Substitutions in a minibinder against an ACT domain-containing protein

The target is an ACT domain-containing protein.

Target sequence: MEPPVIVEPGSPVRQFAVMLPNRAGALAALVKLLRTSAIEVLGLSVQDSRDATIARLILSDPDTAEHIFIEKGIPHTTCDVIVVALRESGPGLLQCLDHLMGAETNIDFAYSLMPGPEGRSMLAMHVEDYEFAVTVLQTSGFKLMYQEDLSR

Starting binder sequence: MRVKLVREAKDYDVYLINLGNSVFITGFSKKGELLFLMPLDEGKKEEDVTEEEIEEKLNEWKLMQQ

Predicted complex (target, then binder):
């Protein structure tokens, strides 16, 4: 058996969680701010709570976005998320989830990204054990995406 | 894992995916292309999903299309 070629992984995809007031137009204003700053929104997931809306964002230029959020006083946090490129849209999603469930990996949240230039569907997921989940998915043949792949 | 159809539209279908500890809402084109996947609001279970929540998630997806 030939030894595998070892490829260094890229940087984990950085997700922003932005706290928005529960009012009309807040989300659209956030998206417009990013767009006018030449930052692409690659993924967006919105979750309502009693006092606020949380907008989860995957961005093409996270460093610039963070500077803008700090400068504008926009409350936010960051975390690392797993992003996979799906082989086939429907079956690929279910297979991905099934592999993670079979490995007893809890998924805290997940959402799809905007289609990339290649047209492949992408899925963002937050899990407790990032490195283990990456290993499970790579061993199962899924293509992992890293921040460098998204930030071009 | 349970998958439940919750909306049939002309060009796509909407499902809930229940993993036991997490529930997601997802849409597929009639050709099987993944259109979106999103979590439910915090603490919401499969049986608690309303038509209003489905419409809210669809509106989020449409905003992303712009």
């Amino acid at each position: 058996m030939e030894p595998p070629v070892i490829v260094e992984p890229g940087s984990p995809v950085r997700q922003f969680a932005v706290m928005l007031p529960n009012r009309a137009g807040a989300l659209a204003a956030l998206v417009k701010l990013l767009r006018t700053s030449a930052i692409e929104v690659l993924g967006l997931s919105v979750q309502d709570s009693r006092d606020a809306t949380i907008a989860r964002l995957i961005l093409s230029d996270p460093d610039t976005a963070e500077h803008i959020f700090i400068e504008k006083g926009i409350p936010h946090t960051t975390c690392d998320v797993i992003v996979v490129a799906l082989r086939e849209s429907g079956p690929g999603l279910l297979q991905c989830l099934d592999h993670l469930m079979g490995a007893e990996t809890n998924i805290d949240f997940a959402y799809s990204l905007m289609p990339g230039p290649e047209g492949r569907s992408m899925l963002a997921m937050h899990v407790e054990d990032y490195e283990f989940a990456v290993t499970v998915l790579q061993t199962s043949g899924f293509k992992l995406m890293y921040q460098e792949d998204l930030s071009r | 894992m349970r998958v439940k159809l919750v909306r049939e539209a002309k060009d796509y279908d909407v499902y809930l995916i229940n993993l036991g500890n997490s529930v997601f809402i997802t849409g597929f084109s009639k050709k099987g292309e993944l259109l979106f996947l999103m979590p439910l609001d915090e603490g919401k279970k499969e049986e608690d999903v309303t038509e209003e929540e489905i419409e809210e998630k669809l509106n989020e997806w449409k905003l992303m299309q712009q």

All structures and changes in binding described here are computed predictions, not experimental measurements.

What does p.Leu34Val do in a binder loop? It is predicted to impair binding severely. The binder's Leu34 rests against target Ser89 and Ser121, and its backbone hydrogen-bonds to Ser89. With valine, no reliable bound arrangement emerges. Valine is also hydrophobic, but it is shorter and branches nearer the backbone, so shape may matter here.

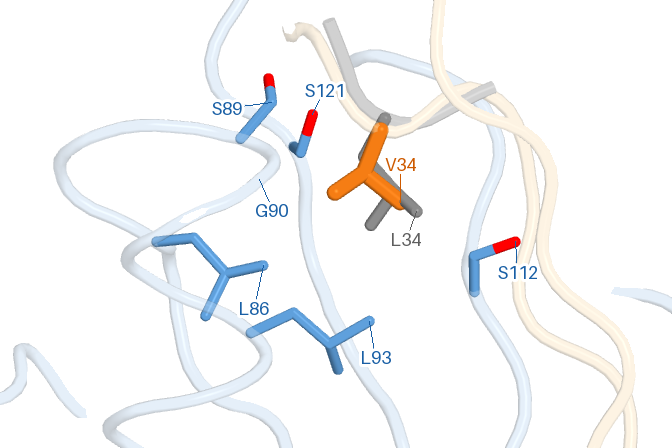
The p.Leu34Val variant is overlaid on the starting pose, with the old side chain gray, the new one orange and target residues, including Ser89 and Ser121, blue. These views use one predicted model apiece and draw its polar contacts as dashes; the text goes by what most predictions agree on, which may be fewer bonds.

How does p.Leu19Tyr+p.Leu34Glu fare? Predicted affinity decreases sharply, and the binder cannot be placed with confidence. Binder Leu19, also in a loop, ordinarily lies against target Leu97 and Met101. Tyrosine adds bulk there, while glutamate brings charge to the spot beside target Ser89 and Ser121. Either could be responsible.

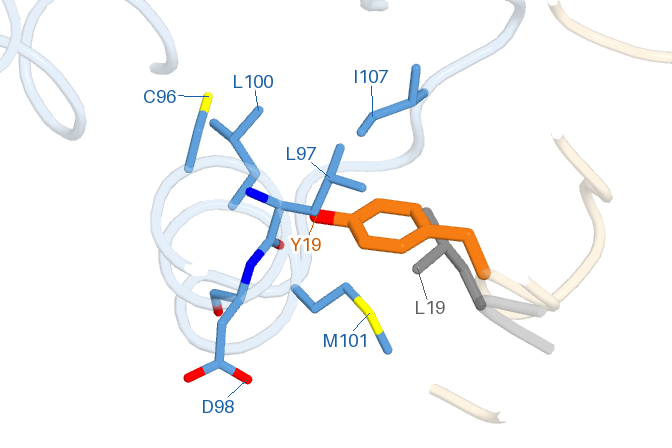
Here p.Leu19Tyr is overlaid on the starting pose near target Leu97 and Met101.

What about p.Leu34Tyr alone? This design is a far poorer predicted binder. Its placement is uncertain, leaving no new contacts to interpret, but an aromatic ring may be too large for the space leucine occupies by target Ser89 and Ser121. The starting design remains the incumbent, the best so far.

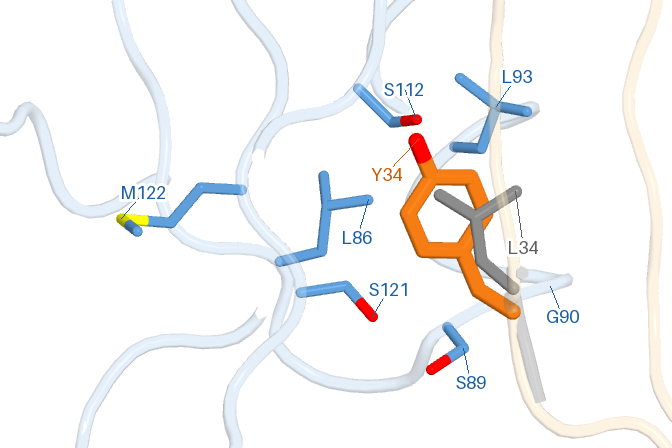
An overlay on the starting pose shows p.Leu34Tyr with target Ser89, Leu93 and Ser121.

What follows from reversing a charge in the binder's helix with p.Glu56Lys? Predicted affinity increases, and this design becomes the incumbent. Glutamate sat near the likewise negative Asp48 of the target, whereas lysine forms a salt bridge with it. Trading repulsion for attraction probably explains the gain. Binder Leu37 also reaches target Leu123, although binder Glu60 now brings its own negative charge near Asp48.

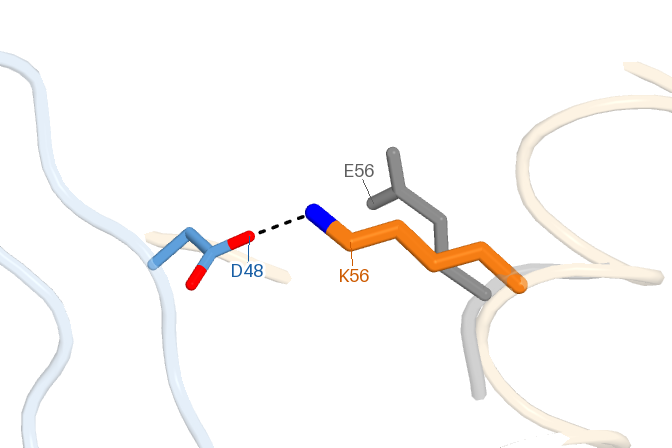
The substitution p.Glu56Lys appears beside target Asp48.

How does the binder respond to p.Phe36Ser+p.Leu37Tyr in its fourth strand? The pair is predicted to impair binding greatly, leaving no dependable model of the complex. Binder Phe36 only grazes target Ser112, but Leu37 nestles among target Leu93, Ala110, Tyr111 and Leu123 and pairs its backbone with Ser112. Crowding that site is a plausible cause, though the loss of the phenylalanine could also contribute.

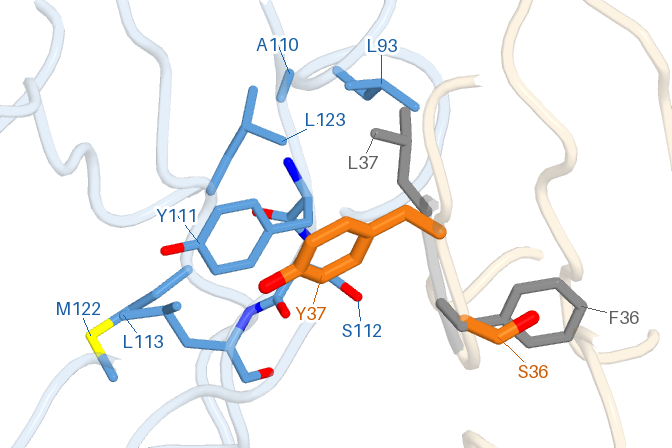
The pair p.Phe36Ser+p.Leu37Tyr is overlaid on the incumbent's pose, with target Leu93, Ala110, Tyr111, Ser112 and Leu123.

What is the effect of p.Ser22Ile+p.Met38Val? It gives a better predicted binder, and both substitutions are carried forward alongside Lys56. In a binder loop, Ser22 hydrogen-bonded to the backbone of target Ile107; isoleucine instead brushes Ile107, Asp108 and Phe109. In the fourth strand, Met38 skimmed only target Ala110, while valine also lightly meets Leu44, Ser45 and Tyr111. Among other shifts, binder Met64 gains target Gly43, binder Phe24 loses target Phe109, and binder Glu60 no longer lies close to target Asp48. Broader light contact may help, but neither substitution can be credited alone.

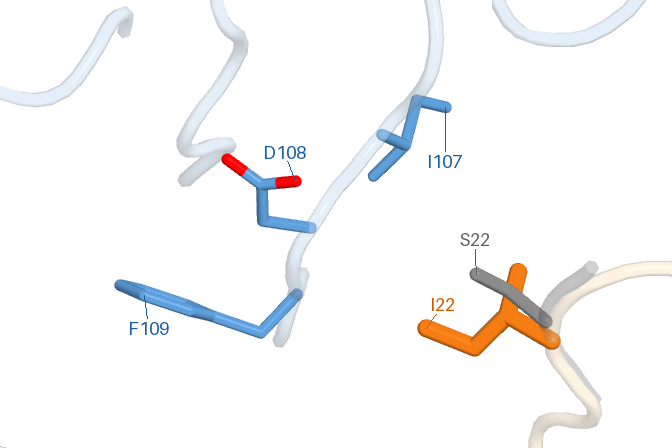
The substitution p.Ser22Ile is shown with target Ile107, Asp108 and Phe109.

Does p.Lys57Gln in the helix make a difference? Yes, predicted affinity decreases steeply. Binder Lys57 donates a hydrogen bond to the backbone of target Val46, whereas glutamine finds no lasting partner. A backbone hydrogen bond between binder Glu42 and target Asp48 disappears too, suggesting that the long, charged lysine helps secure this whole stretch.

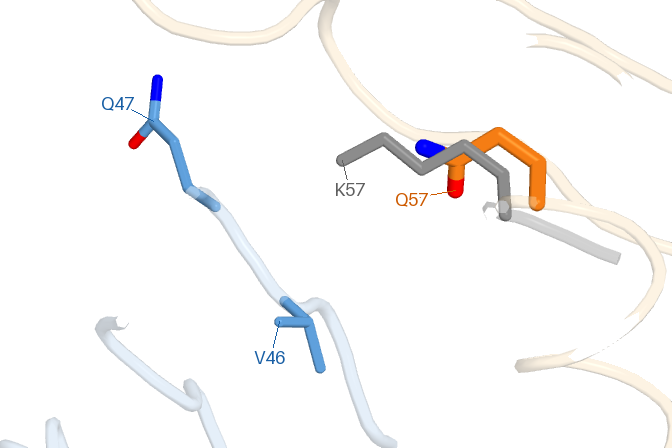
Target Val46 and Gln47 are drawn beside p.Lys57Gln.

What happens with p.Leu34Lys+p.Phe36Ile? The result is a much poorer predicted binder, with no trustworthy position on the target. A charged side chain replaces the leucine lying against target Ser89 and Ser121, and isoleucine replaces the ring grazing Ser112. The outcome fits the earlier sensitivity of binder position 34, without separating it from position 36.

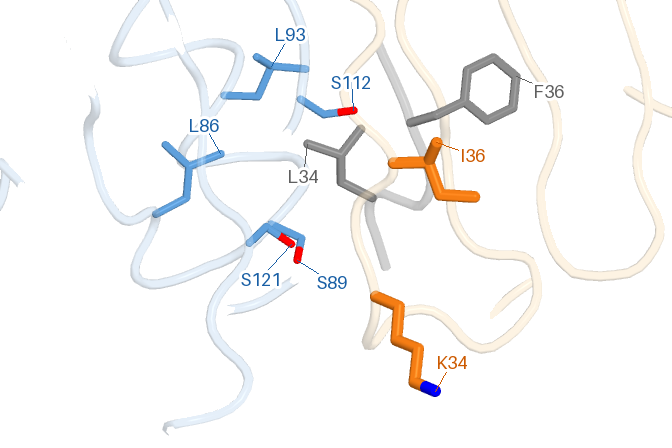
An overlay on the incumbent's pose shows p.Leu34Lys+p.Phe36Ile near target Ser89, Ser112 and Ser121.

How does p.Lys56His compare with the incumbent? It is predicted to impair binding. The salt bridge to target Asp48 is lost, and histidine makes no consistent contact in its place. Being shorter and mostly uncharged at neutral pH, it is presumably a weaker partner for aspartate, and the binder keeps Lys56.

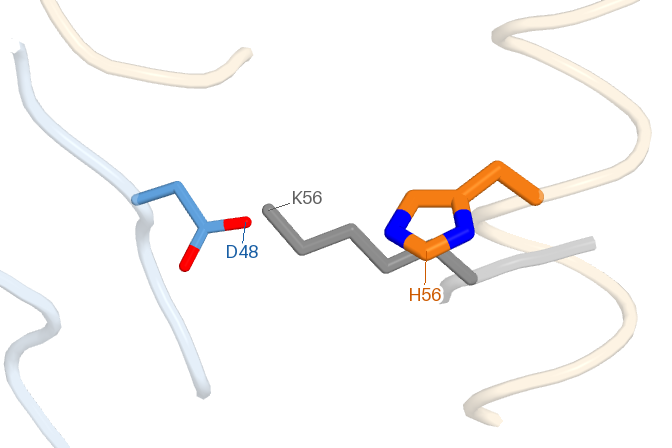
This view shows p.Lys56His and target Asp48.

What does p.Phe28Ile do in the binder's third strand? Predicted affinity is essentially unchanged, so the incumbent stays. Phenylalanine covers Gly90 and Leu93 on a target helix, while isoleucine only just reaches Gly90. The full aromatic contact appears dispensable when a hydrophobic residue that suits a strand takes its place.

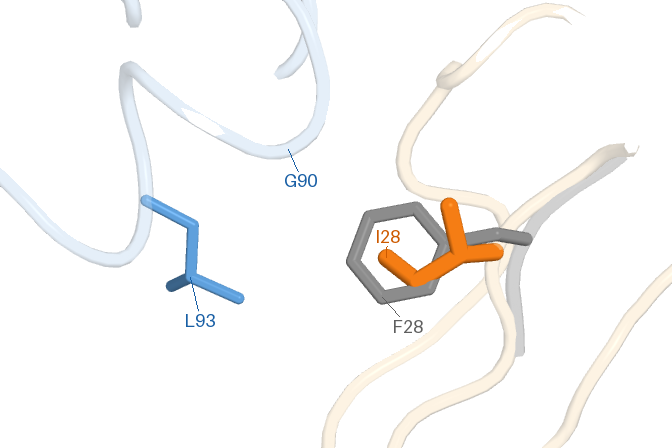
The substitution p.Phe28Ile is drawn with target Gly90 and Leu93.

And p.Phe24Trp+p.Pro39Gln, in the third and fourth strands? Together they are predicted to impair binding strongly. Binder Phe24 contacts target Ala110, and tryptophan adds Leu97 and Ile107. Binder Pro39 leans on target Gln47; glutamine hydrogen-bonds to Gln47 through its backbone, bonds to the backbone of Asp108 and touches Phe109. Meanwhile, binder Glu42 loses its backbone bond to target Asp48 and its contact with Ser49. The added contacts do not explain the decline, but disturbance of the Glu42 loop might.

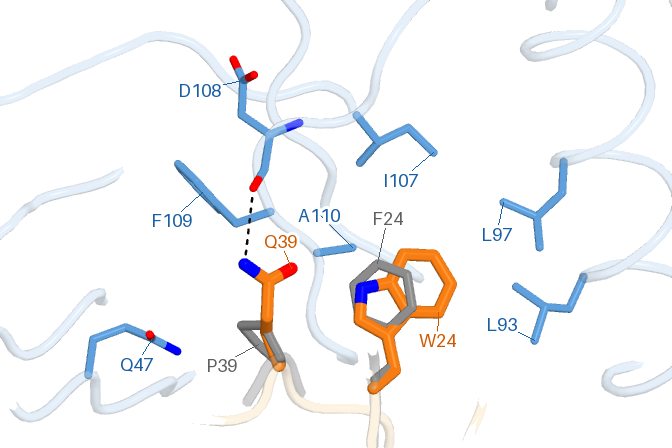
The pair p.Phe24Trp+p.Pro39Gln appears with target Gln47, Leu97, Ile107, Asp108, Phe109 and Ala110.

Where does p.Leu34Asn leave the design? Predicted affinity decreases by a wide margin. Asparagine makes a backbone hydrogen bond to target Ser121 but gives up leucine's packing against Ser89 and Ser121. Binder Phe28 also leaves target Gly90, although binder Ile17 gains target Leu94. Since asparagine is polar and roughly leucine-shaped, the position seems to need hydrophobicity as well as fit.

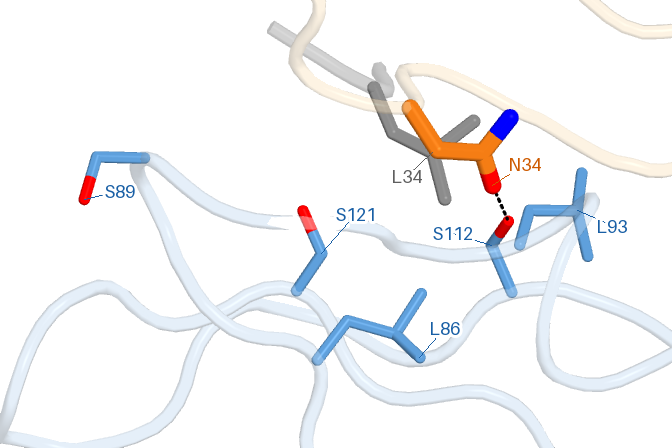
Target Ser89, Leu93 and Ser121 are shown around p.Leu34Asn.

What comes of p.Leu63Pro, near the end of the binder's helix? It yields a far poorer predicted binder. Leucine sits against target Leu27 and Val31, with its backbone hydrogen-bonded to Arg35, and proline maintains none of this. Proline lacks both leucine's reach and a backbone amide hydrogen, so it may also distort the helix.

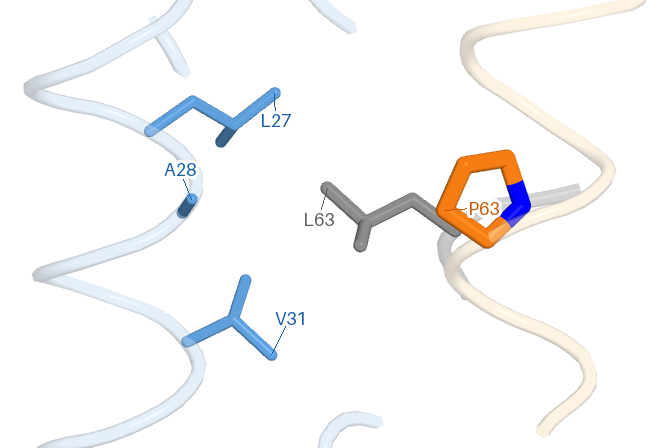
This view shows p.Leu63Pro with target Leu27, Ala28 and Val31.

How is p.Phe28Pro received in the third strand? It is predicted to impair binding severely. Binder position 28 loses touch with target Gly90 and Leu93, and new contacts elsewhere, such as binder Ile17 with Leu93, do not compensate. Because isoleucine shed much of the same packing at no evident cost, the likelier cause is proline disrupting the strand's backbone.

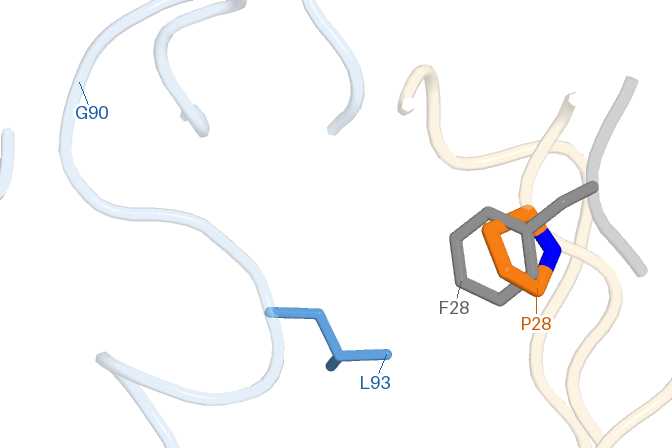
Target Gly90 and Leu93 accompany p.Phe28Pro.

What does p.Glu60Val change in the helix? It is predicted to improve binding, and the design becomes the incumbent. Glutamate lay against target Val46 alone, while valine meets both Leu44 and Val46, and binder Leu37 regains target Leu123. A compact nonpolar side chain probably suits this hydrophobic face of the target strand better than a carboxylate, especially with target Asp48 nearby.

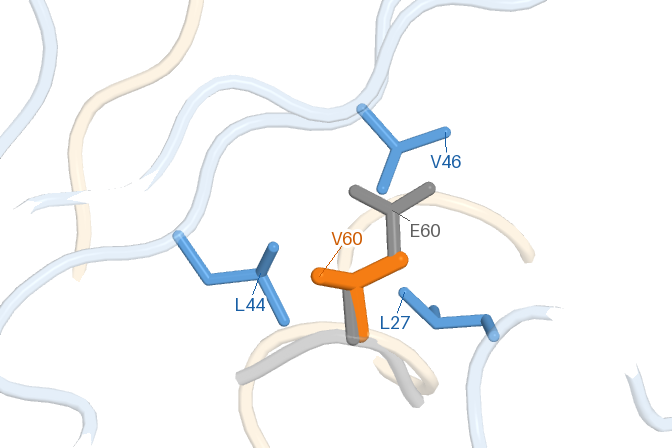
The substitution p.Glu60Val is shown with target Leu27, Leu44 and Val46.

How do the loop substitutions p.Met1Tyr+p.Asp41Asn perform? Predicted affinity decreases. Binder Met1 touches target Leu94, Leu97 and Asp98, and tyrosine exchanges the Leu97 contact for Met101. At binder position 41, asparagine preserves the packing against target Asp48 and the hydrogen bond to its backbone while removing a charge repulsion. That looks favorable, which casts suspicion on the tyrosine, but neither substitution is tested alone.

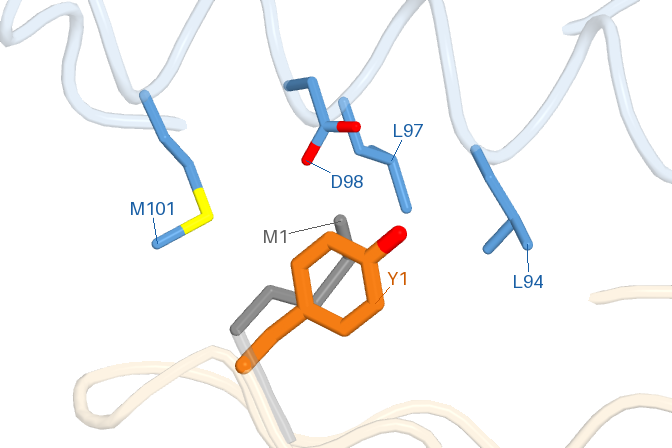
Here p.Met1Tyr appears with target Leu94, Leu97, Asp98 and Met101.

What is the result of p.Ile22Met? The design is a poorer predicted binder. In this binder loop, methionine settles against target Ile107, Asp108 and Phe109, which isoleucine merely brushes, so the contacts do not account for the outcome. One possibility is the cost of immobilizing a more flexible side chain.

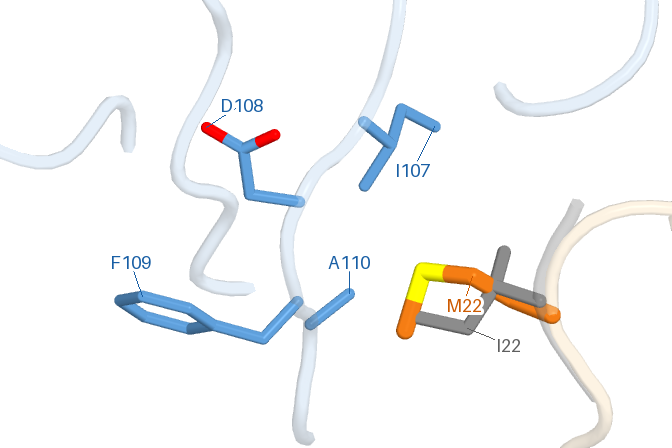
Target Ile107, Asp108, Phe109 and Ala110 are drawn with p.Ile22Met.

How does p.Val60Phe turn out? It is predicted to impair binding, so valine stays. The ring keeps contact with target Leu44 and Val46 and extends to Leu27. However, binder Leu63 loses Leu27, binder Lys57 loses its hydrogen bond to Val46, and binder Met64 loses its backbone bond to target Arg35. The extra bulk seems to displace neighbors along the helix.

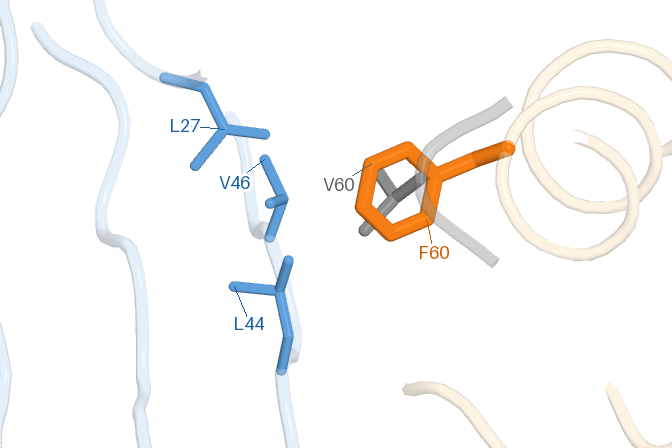
The substitution p.Val60Phe appears among target Leu27, Leu44 and Val46.

Which design is best overall? It is the one carrying p.Ser22Ile+p.Met38Val+p.Glu56Lys+p.Glu60Val, a far better predicted binder than the start, with a confidently modelled interface.

Final binder sequence: MRVKLVREAKDYDVYLINLGNIVFITGFSKKGELLFLVPLDEGKKEEDVTEEEIEKKLNVWKLMQQ

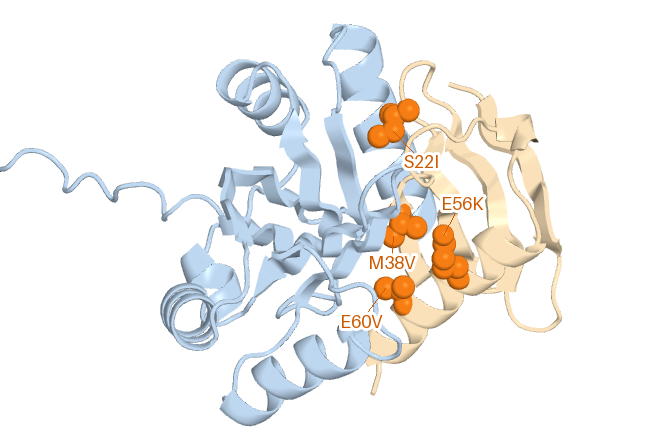
The whole final complex is shown with the target pale blue, the binder pale orange and the side chains that differ from the start as orange spheres.

What does this target want from a binder? The predictions favor leucine at binder position 34, beside target Ser89 and Ser121, over the smaller, aromatic and polar alternatives tried. They also favor keeping binder Leu37, which combines hydrophobic packing with backbone pairing to target Ser112, although it is only changed as part of a pair. Binder Met1, Ile17 and Leu19 supply nonpolar cover for target Leu97, and position 28 accepts phenylalanine or isoleucine. Binder Ile22 and Val38 are favored together, with isoleucine preferred to methionine at 22.

Along the binder's helix, the predictions favor lysine at 56 for target Asp48, lysine at 57 for the backbone of target Val46, a compact hydrophobic residue at 60 for target Leu44 and Val46, and leucine at 63 for target Leu27 and Val31. They disfavor a negative charge at binder position 56 or 60, proline at 28 or 63, and larger side chains whose new contacts come at the expense of existing hydrogen bonds.